Side-chain substitutions in an antibody Fv directed at an HMA domain

The target was an HMA domain-containing protein from a candidate division Zixibacteria bacterium: MKRLKITGMKCPECAQTIKNSLEKVDGVDSALVDLDKDEATIMFEGSGPNDEALITAVKDSGYTADVITPTSKK

The starting Fv, numbered sequentially along each chain, was: VH: QVQLQQSGPGLVKPSQTLSLTCAISGDSITNTWIGWNWIRQSPSRGLEWLGRIYPHKKNGNDYALSVKSRITINPDTSKNQFSLQLNSVTPEDTAVYYCARENAALRNAIDIWGQGTLVTVSS VL: DIQMTQSPSSLSASVGDRVTITCRASQTVNKFLAWYQQKPGKAPKLLIYAASSLQSGVPSRFSGSGSGTDFTLTISSLQPEDFATYYCQQGLDDTTFGQGTKVEIK

Here is the predicted structure of the unmutated complex.
């Protein structure tokens, strides 16, 4: 899975709009948008969606996203 | 029509707590599109955002760094009101205080302002 | 903390002039940008939201443009009631205002 920090999302309807946009990205199975944490969690199989495509989808819906880099545990 | 009506004292002594209330008519404090804000204005600082609350959002209080240690904004859903408390005031807190409705449908613009309350901090 | 810088701080203009006020954000605010008009003794009034959308009841001589970091408010033909102070505001996450632009009669 991948996690995004979402900026500008202040309402449940805003979160639903972002969810709908993220779920249209190639390689995304589903998106869980958490209004309380200002985050989206992207569920996928295999190599998953392109990070830039996720950021662009959120930007095109009128918000801002940054990919959250997991803590390294190699 | 949505209106914001402010109330509270206009004179506060240094070191005391500034307390203001904003009554909402024509909208609900629980409206999920809306953030409820306090903003102040002085000749030296211009318009200064103090903070807001989103009652529909867990941990929905956001405060400006400049006042974060001294500010509290609380909703009162039963009265359809929200409040400002600013602790330990100094003369630099003298300003006109506004409550304000932030609307997510308008990309978080402030579409409704209260009438303003001049609060003077003086001995 | 996103800083908003307006330019100019004041200007003098005549009725009928085209007036342009600019606002620059220290980092991108997308389209979370609004413009307000304030007259002495009154609360600010919303003119433009989402960088370029005209608020209901605001005359069409007001327009906004820009996205990201550079924004412009334009009054196409200044009217006597437009002498006021104008503020930009970003609302991306926290909220910050520009320092204001006072439009005075020449």
């Amino acid at each position: 899975m991948k996690r995004l920090k979402i900026t500008g999302m202040k309402c449940p309807e805003c979160a639903q709009t972002i969810k709908n946009s993220l779920e249209k990205v190639d390689g995304v199975d589903s998106a869980l948008v958490d209004l309380d944490k200002d985050e989206a969690t992207i569920m996928f199989e295999g190599s998953g969606p392109n990070d830039e495509a996720l950021i662009t989808a959120v930007k095109d819906s009128g918000y801002t996203a940054d990919v959250i880099t997991p803590t390294s545990k190699k | 029509q949505v209106q914001l009506q402010q109330s509270g004292p206009g004179l506060v002594k240094p070191s005391q707590t500034l307390s203001l209330t904003c009554a909402i008519s024509g909208d609900s404090i629980t409206n999920t599109w809306i953030g409820w804000n306090w903003i102040r204005q002085s000749p030296s600082r211009g318009l200064e955002w103090l903070g807001r609350i989103y009652p529909h959002k867990k941990n929905g209080n956001d405060y400006a760094l400049s006042v974060k240690s001294r500010i509290t904004i609380n909703p009162d859903t039963s009265k359809n009101q929200f409040s400002l408390q600013l602790n330990s005031v100094t003369p630099e807190d003298t300003a006109v205080y506004y409550c304000a409705r932030e609307n997510a449908a308008l990309r978080n613009a402030i579409d409704i302002w209260g009438q303003g309350t001049l609060v003077t901090v003086s001995s | 903390d996103i800083q908003m810088t307006q330019s100019p701080s004041s200007l003098s203009a005549s009725v009928g002039d085209r007036v342009t006020i600019t606002c620059r954000a220290s980092q991108t605010v997308n389209k979370f940008l609004a413009w307000y008009q304030q007259k002495p003794g009154k609360a600010p009034k919303l003119l433009i939201y989402a960088a370029s959308s005209l608020q209901s009841g605001v005359p069409s001589r007001f327009s906004g443009s820009g996205s990201g970091t550079d924004f412009t408010l334009t009054i196409s033909s200044l009217q006597p009631e437009d002498f006021a102070t104008y503020y930009c505001q970003q609302g991306l996450d926290d909220t910050t205002f520009g320092q204001g632009t006072k439009v005075e009669i020449k």

All structures were computer models, and the effects on binding were predicted from their interfaces rather than measured.

The light-chain substitution F32M, in CDR-L1, was predicted to boost binding. Methionine lay against target G8 and Y63, as phenylalanine had, while heavy-chain R107 stopped packing against target G62. A flexible side chain may have fitted these loops more comfortably than a rigid ring, although the contacts did not explain the gain. This mutant became the reference.

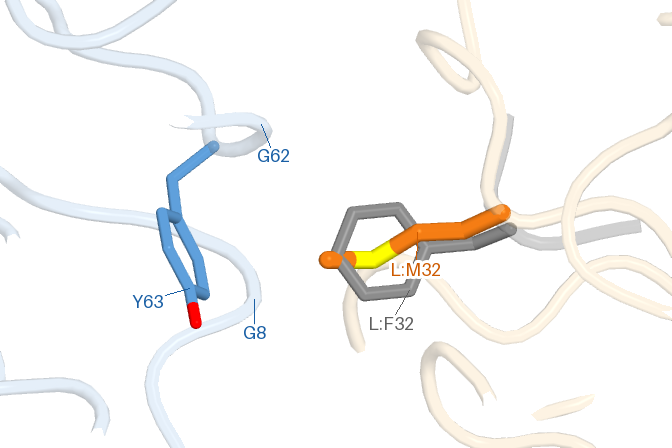
Light-chain F32M near target G8, G62 and Y63, with the old side chain in gray, the new one in orange and target residues in blue. The close-ups each come from a single predicted structure, whose polar contacts are dashed; the text counts only contacts that most of the models share.

Light-chain N30K, also in CDR-L1, was predicted to be severely damaging. Asparagine had rested on target G62 and hydrogen-bonded to the backbone of Y63, whereas the mutant could not be placed on the target with confidence. Lysine was probably too long for this close approach to the backbone.

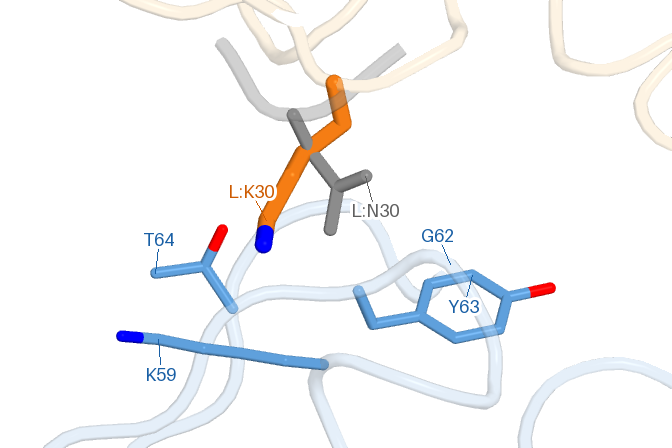
Light-chain N30K near target K59, G62, Y63 and T64.

In CDR-H3, heavy-chain N108L underperformed the reference in silico. Leucine packed against target G8 and K10, which asparagine had only grazed. However, light-chain M32 lost its packing, light-chain L92 lost its backbone hydrogen bond to target G8, and heavy-chain K57 came near the like charge of target K10. The added contact seemed to come at the expense of the light chain's hold.

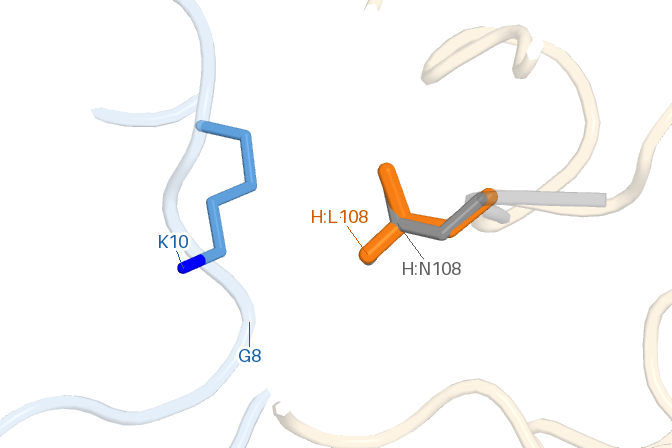
Heavy-chain N108L near target G8 and K10.

The heavy-chain T32I mutant, altered in CDR-H1, was predicted to be deleterious. Threonine and isoleucine both lay against the helical target residue P12, so exchanging a hydroxyl for more hydrocarbon brought no new partner. The contacts left the decline unexplained.

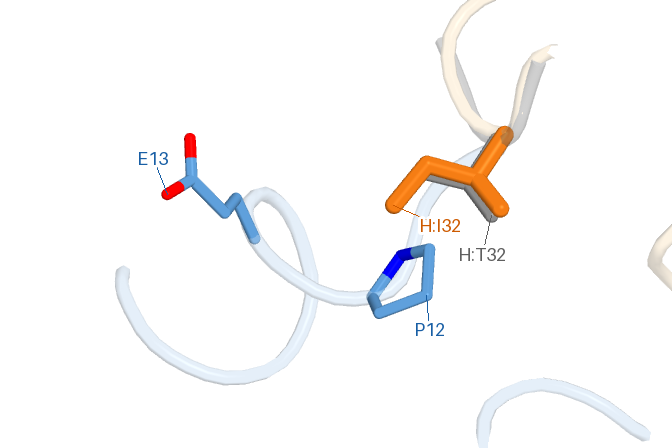
Heavy-chain T32I near target P12 and E13.

Heavy-chain Y54K, in CDR-H2, was predicted to diminish binding sharply. Tyrosine had packed against target K10, and no reliable pose emerged with lysine. Repulsion was a plausible cause, since K10 already had the positive charge of heavy-chain R52 nearby.

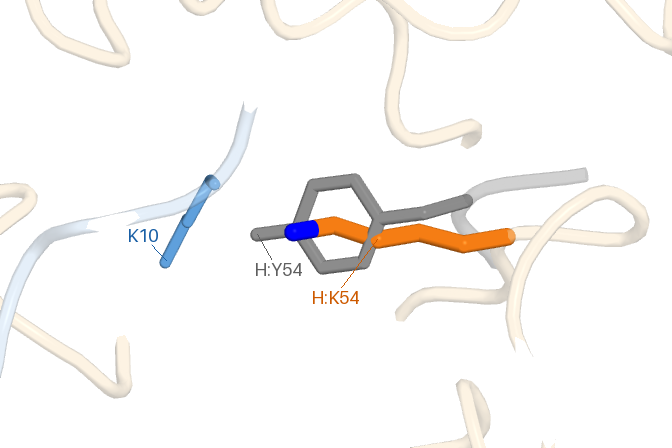
Heavy-chain Y54K near target K10.

At the same position, heavy-chain Y54L outperformed the reference in silico. Leucine maintained the packing against target K10, which exchanged its salt bridge with light-chain D93 for one with heavy-chain E102 and gained contact with heavy-chain N108. A smaller, uncharged neighbour may have let the lysine settle toward CDR-H3. The substitution joined light-chain F32M in the new reference.

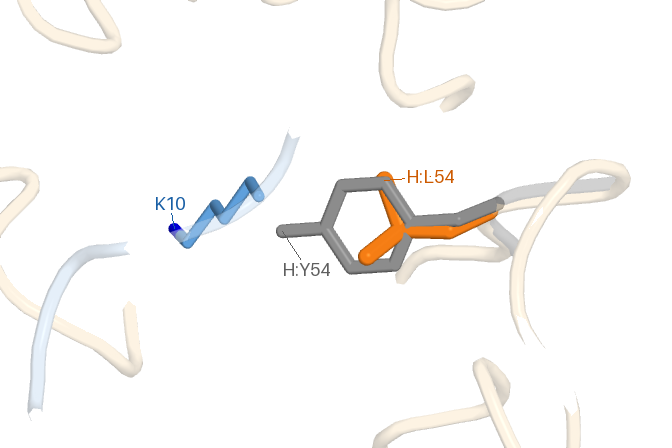
Heavy-chain Y54L near target K10.

The CDR-L3 substitution, light-chain L92F, was predicted to be strongly deleterious. Leucine had packed on the strand residue T7 of the target, with a backbone-to-backbone hydrogen bond to G8. Phenylalanine kept T7 and reached T64, but that bond disappeared, as did one that light-chain N30 had by then formed with the backbone of target K59. The bulky ring may have pushed the light-chain loops out of position.

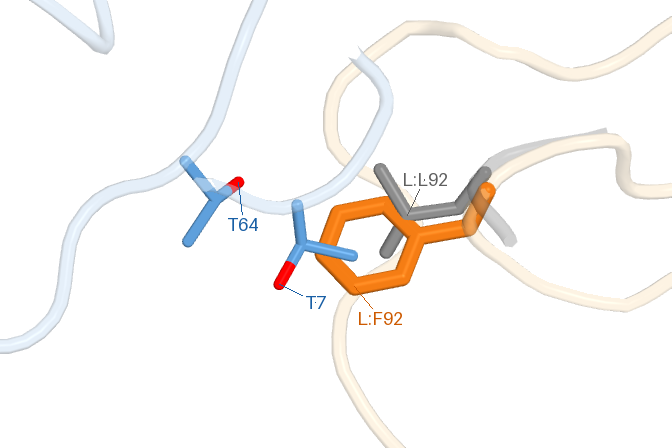
Light-chain L92F near target T7 and T64.

Heavy-chain K57M, in CDR-H2, underperformed by a wide margin in silico. Lysine had lain along target L35 and D36 and formed a salt bridge with D38, while the mutant yielded no dependable model of the complex. Methionine offers similar reach without a charge, which suggested that the ion pair mattered.

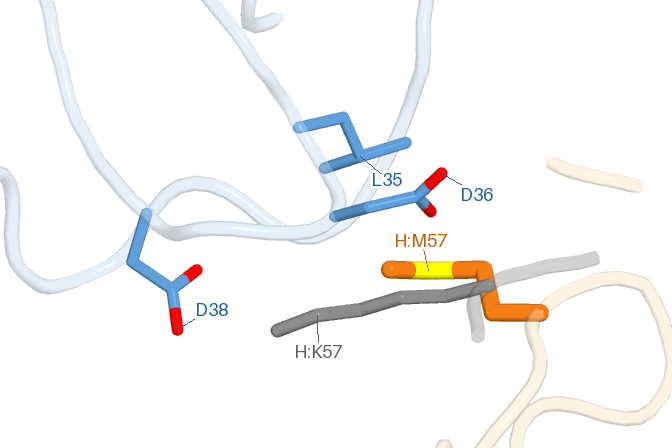
Heavy-chain K57M overlaid on the reference pose, near target L35, D36 and D38.

A large drop in binding was predicted for light-chain N30D. Asparagine had hydrogen-bonded to the backbone of target K59 and Y63 and packed on G62, but aspartate made only glancing contact with them. The two side chains are nearly identical in size, so the likely cause was chemical: a carboxylate cannot donate hydrogen bonds and is repelled by backbone carbonyls.

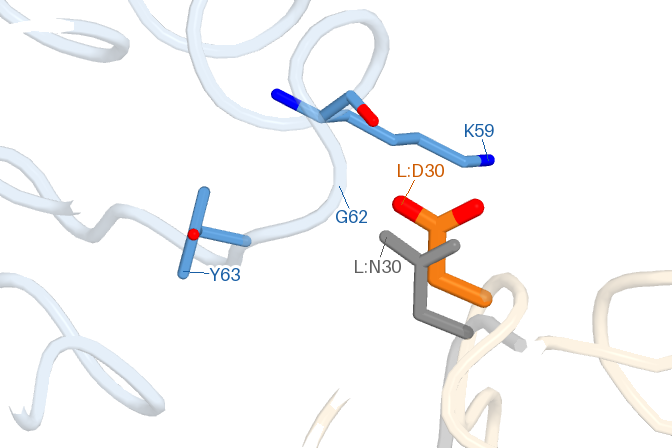
Light-chain N30D near target K59, G62 and Y63.

Heavy-chain E102R, in CDR-H3, was predicted to be highly damaging. Glutamate had formed a salt bridge with target K10, and with arginine the binding mode became uncertain. The charge reversal presumably replaced attraction with repulsion while also crowding the lysine.

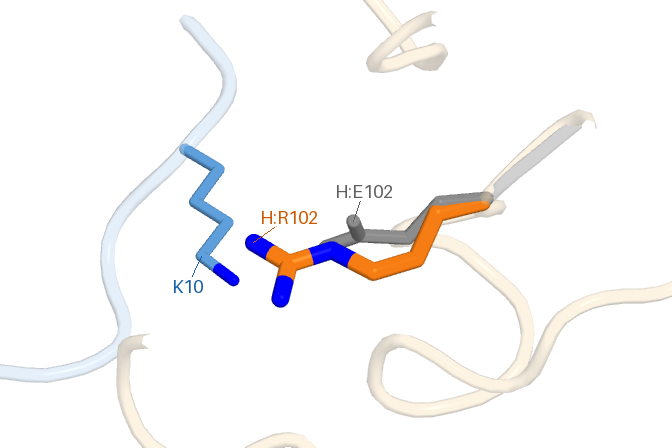
Heavy-chain E102R overlaid on the reference pose, near target K10.

The heavy-chain K57Y mutant was predicted to diminish binding greatly. Tyrosine still touched target L35 but gave up the packing on D36 and the salt bridge with D38. Heavy-chain L54 also lost contact with target K10, and a new hydrogen bond from heavy-chain N108 to the target G8 backbone did not compensate. As with methionine, the missing positive charge was the likeliest explanation.

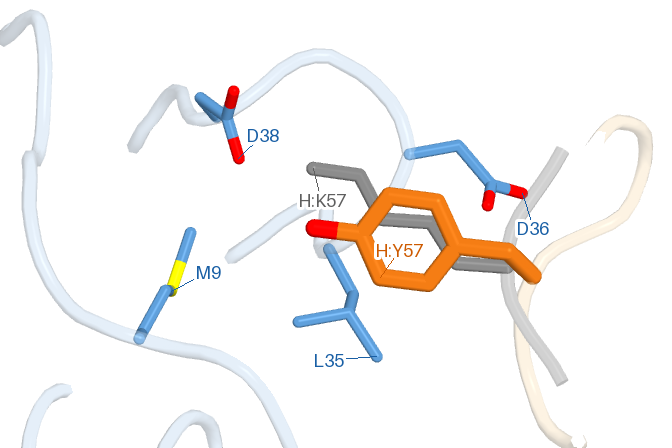
Heavy-chain K57Y near target M9, L35, D36 and D38.

Heavy-chain T32I, retested with leucine now at heavy-chain position 54, again underperformed in silico. Isoleucine simply took over threonine's contact with target P12. The preference for threonine thus held in both backgrounds, still without an evident structural cause.

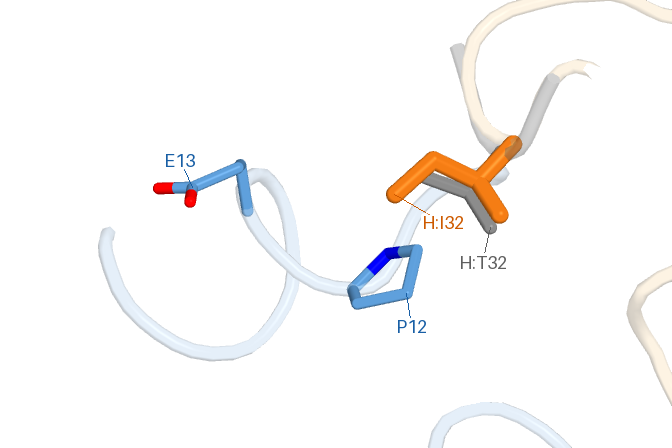
Heavy-chain T32I, in the Y54L background, near target P12 and E13.

Heavy-chain K57R was predicted to be deleterious, though less so than methionine or tyrosine. Arginine preserved the salt bridge with target D38 and the contact with L35, and added a hydrogen bond to the L35 backbone, but no longer packed on D36. Charge therefore appeared to be the main requirement, with the slimmer lysine fitting better.

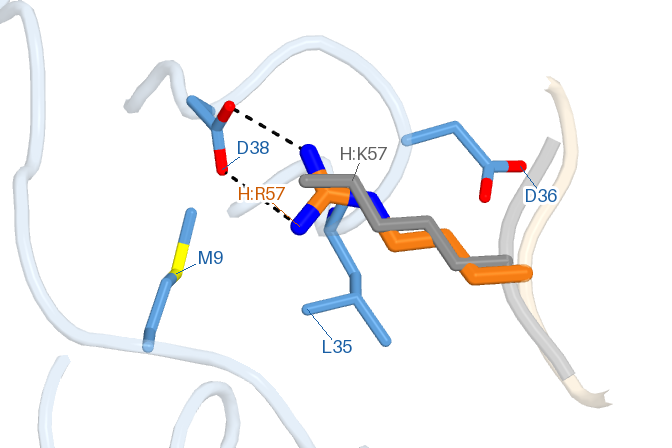
Heavy-chain K57R near target M9, L35, D36 and D38.

Light-chain N30W was predicted to weaken binding drastically. Tryptophan lay against target K59 and T64, in place of asparagine's packing on G62 and its hydrogen bonds to the K59 and Y63 backbone. The indole was probably too large to approach the loop in the same way.

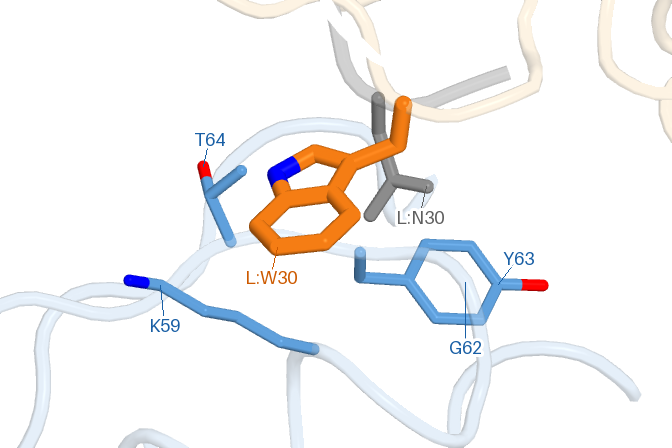
Light-chain N30W near target K59, G62, Y63 and T64.

The heavy-chain R107M substitution, in CDR-H3, was predicted to be advantageous. Arginine had hydrogen-bonded to target Y63 and the backbone of S61, whereas methionine packed on G62 and Y63. New hydrogen bonds also linked heavy-chain N108 to the target G8 backbone and light-chain N30 to the target G62 backbone. Nonpolar contact with the glycine and aromatic ring may have seated the neighbouring residues better, and this mutant became the reference.

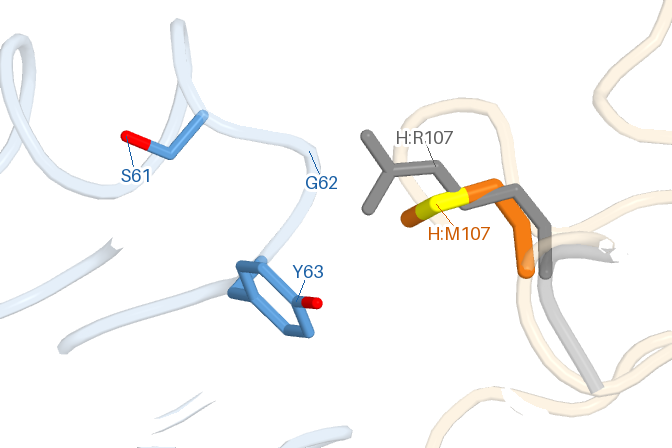
Heavy-chain R107M near target S61, G62 and Y63.

Light-chain L92G was predicted to be neutral. Leucine's packing on target T7 and backbone bond with G8 gave way to a glycine backbone bond with K10. Light-chain D93 meanwhile traded its bond to target K10 for one to the G8 backbone and approached the like-charged D38. The loop could apparently rearrange to compensate for a missing side chain, though not for the bulk of phenylalanine. Leucine was retained.

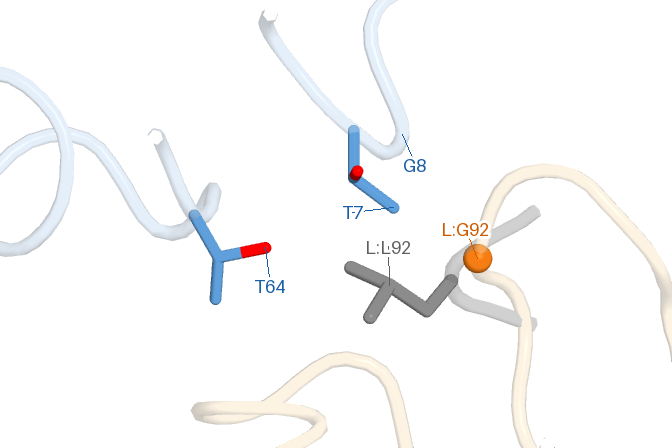
Light-chain L92G near target T7, G8 and T64.

In CDR-H3, heavy-chain A104I was predicted to be very damaging. Alanine had touched target C11, and isoleucine reached K10 as well. Heavy-chain K57 gained a hydrogen bond to the target M9 backbone but lost contact with D36, and heavy-chain M107 came away from target G62 and Y63. The branched side chain probably acted as a wedge where only a methyl group had fitted.

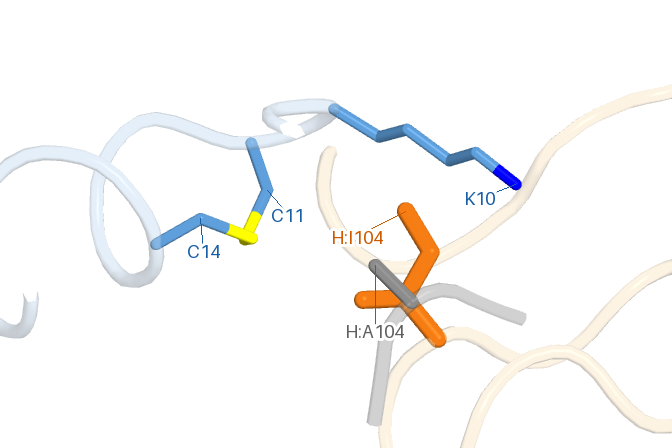
Heavy-chain A104I near target K10, C11 and C14.

Light-chain N30S was predicted to be tolerated, with essentially no change in binding. Serine reproduced asparagine's hydrogen bonds to the backbone of target K59, G62 and Y63 and its packing on G62, while light-chain L92 gained contact with target T64. Set beside lysine, aspartate and tryptophan, this pointed to a need for a small, uncharged hydrogen-bond donor. The reference kept asparagine.

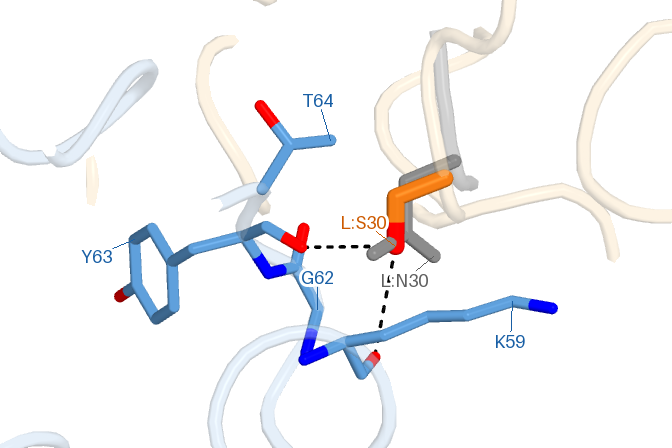
Light-chain N30S near target K59, G62, Y63 and T64.

The best design combined light-chain F32M with heavy-chain Y54L and R107M. It had a confidently modelled interface and far outperformed the starting Fv in silico.

Its sequence was: VH: QVQLQQSGPGLVKPSQTLSLTCAISGDSITNTWIGWNWIRQSPSRGLEWLGRILPHKKNGNDYALSVKSRITINPDTSKNQFSLQLNSVTPEDTAVYYCARENAALMNAIDIWGQGTLVTVSS VL: DIQMTQSPSSLSASVGDRVTITCRASQTVNKMLAWYQQKPGKAPKLLIYAASSLQSGVPSRFSGSGSGTDFTLTISSLQPEDFATYYCQQGLDDTTFGQGTKVEIK

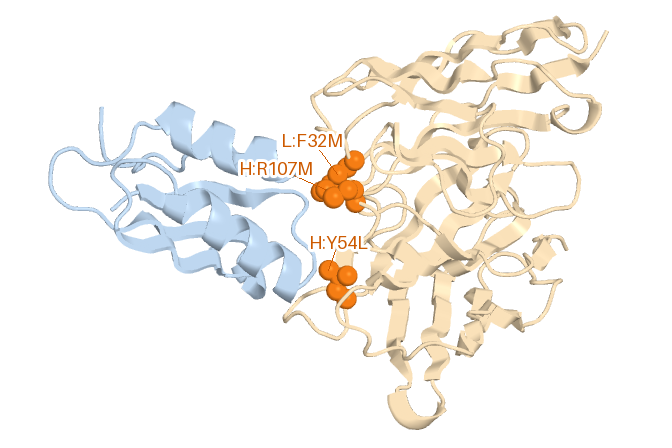
The final complex, with the target in pale blue, the binder in pale orange and side chains that differ from the start as orange spheres.

Overall, the predictions favored charge complementarity at target K10 and D38. K10 was best met by glutamate at heavy-chain 102 and leucine at heavy-chain 54, and D38 by lysine at heavy-chain 57. Around target G62 and Y63, they favored methionine at heavy-chain 107 and light-chain 32, together with asparagine or serine at light-chain 30 to bond with the backbone. Target C11 suited the small alanine at heavy-chain 104, and P12 suited threonine over isoleucine at heavy-chain 32. The models argued against added positive charge near target K10, loss of the charge facing D38, and a charged or large residue at light-chain 30. They also disfavored bulkier hydrophobic residues at heavy-chain 104 and 108 and light-chain 92, where each local gain in contact came with losses elsewhere in the interface.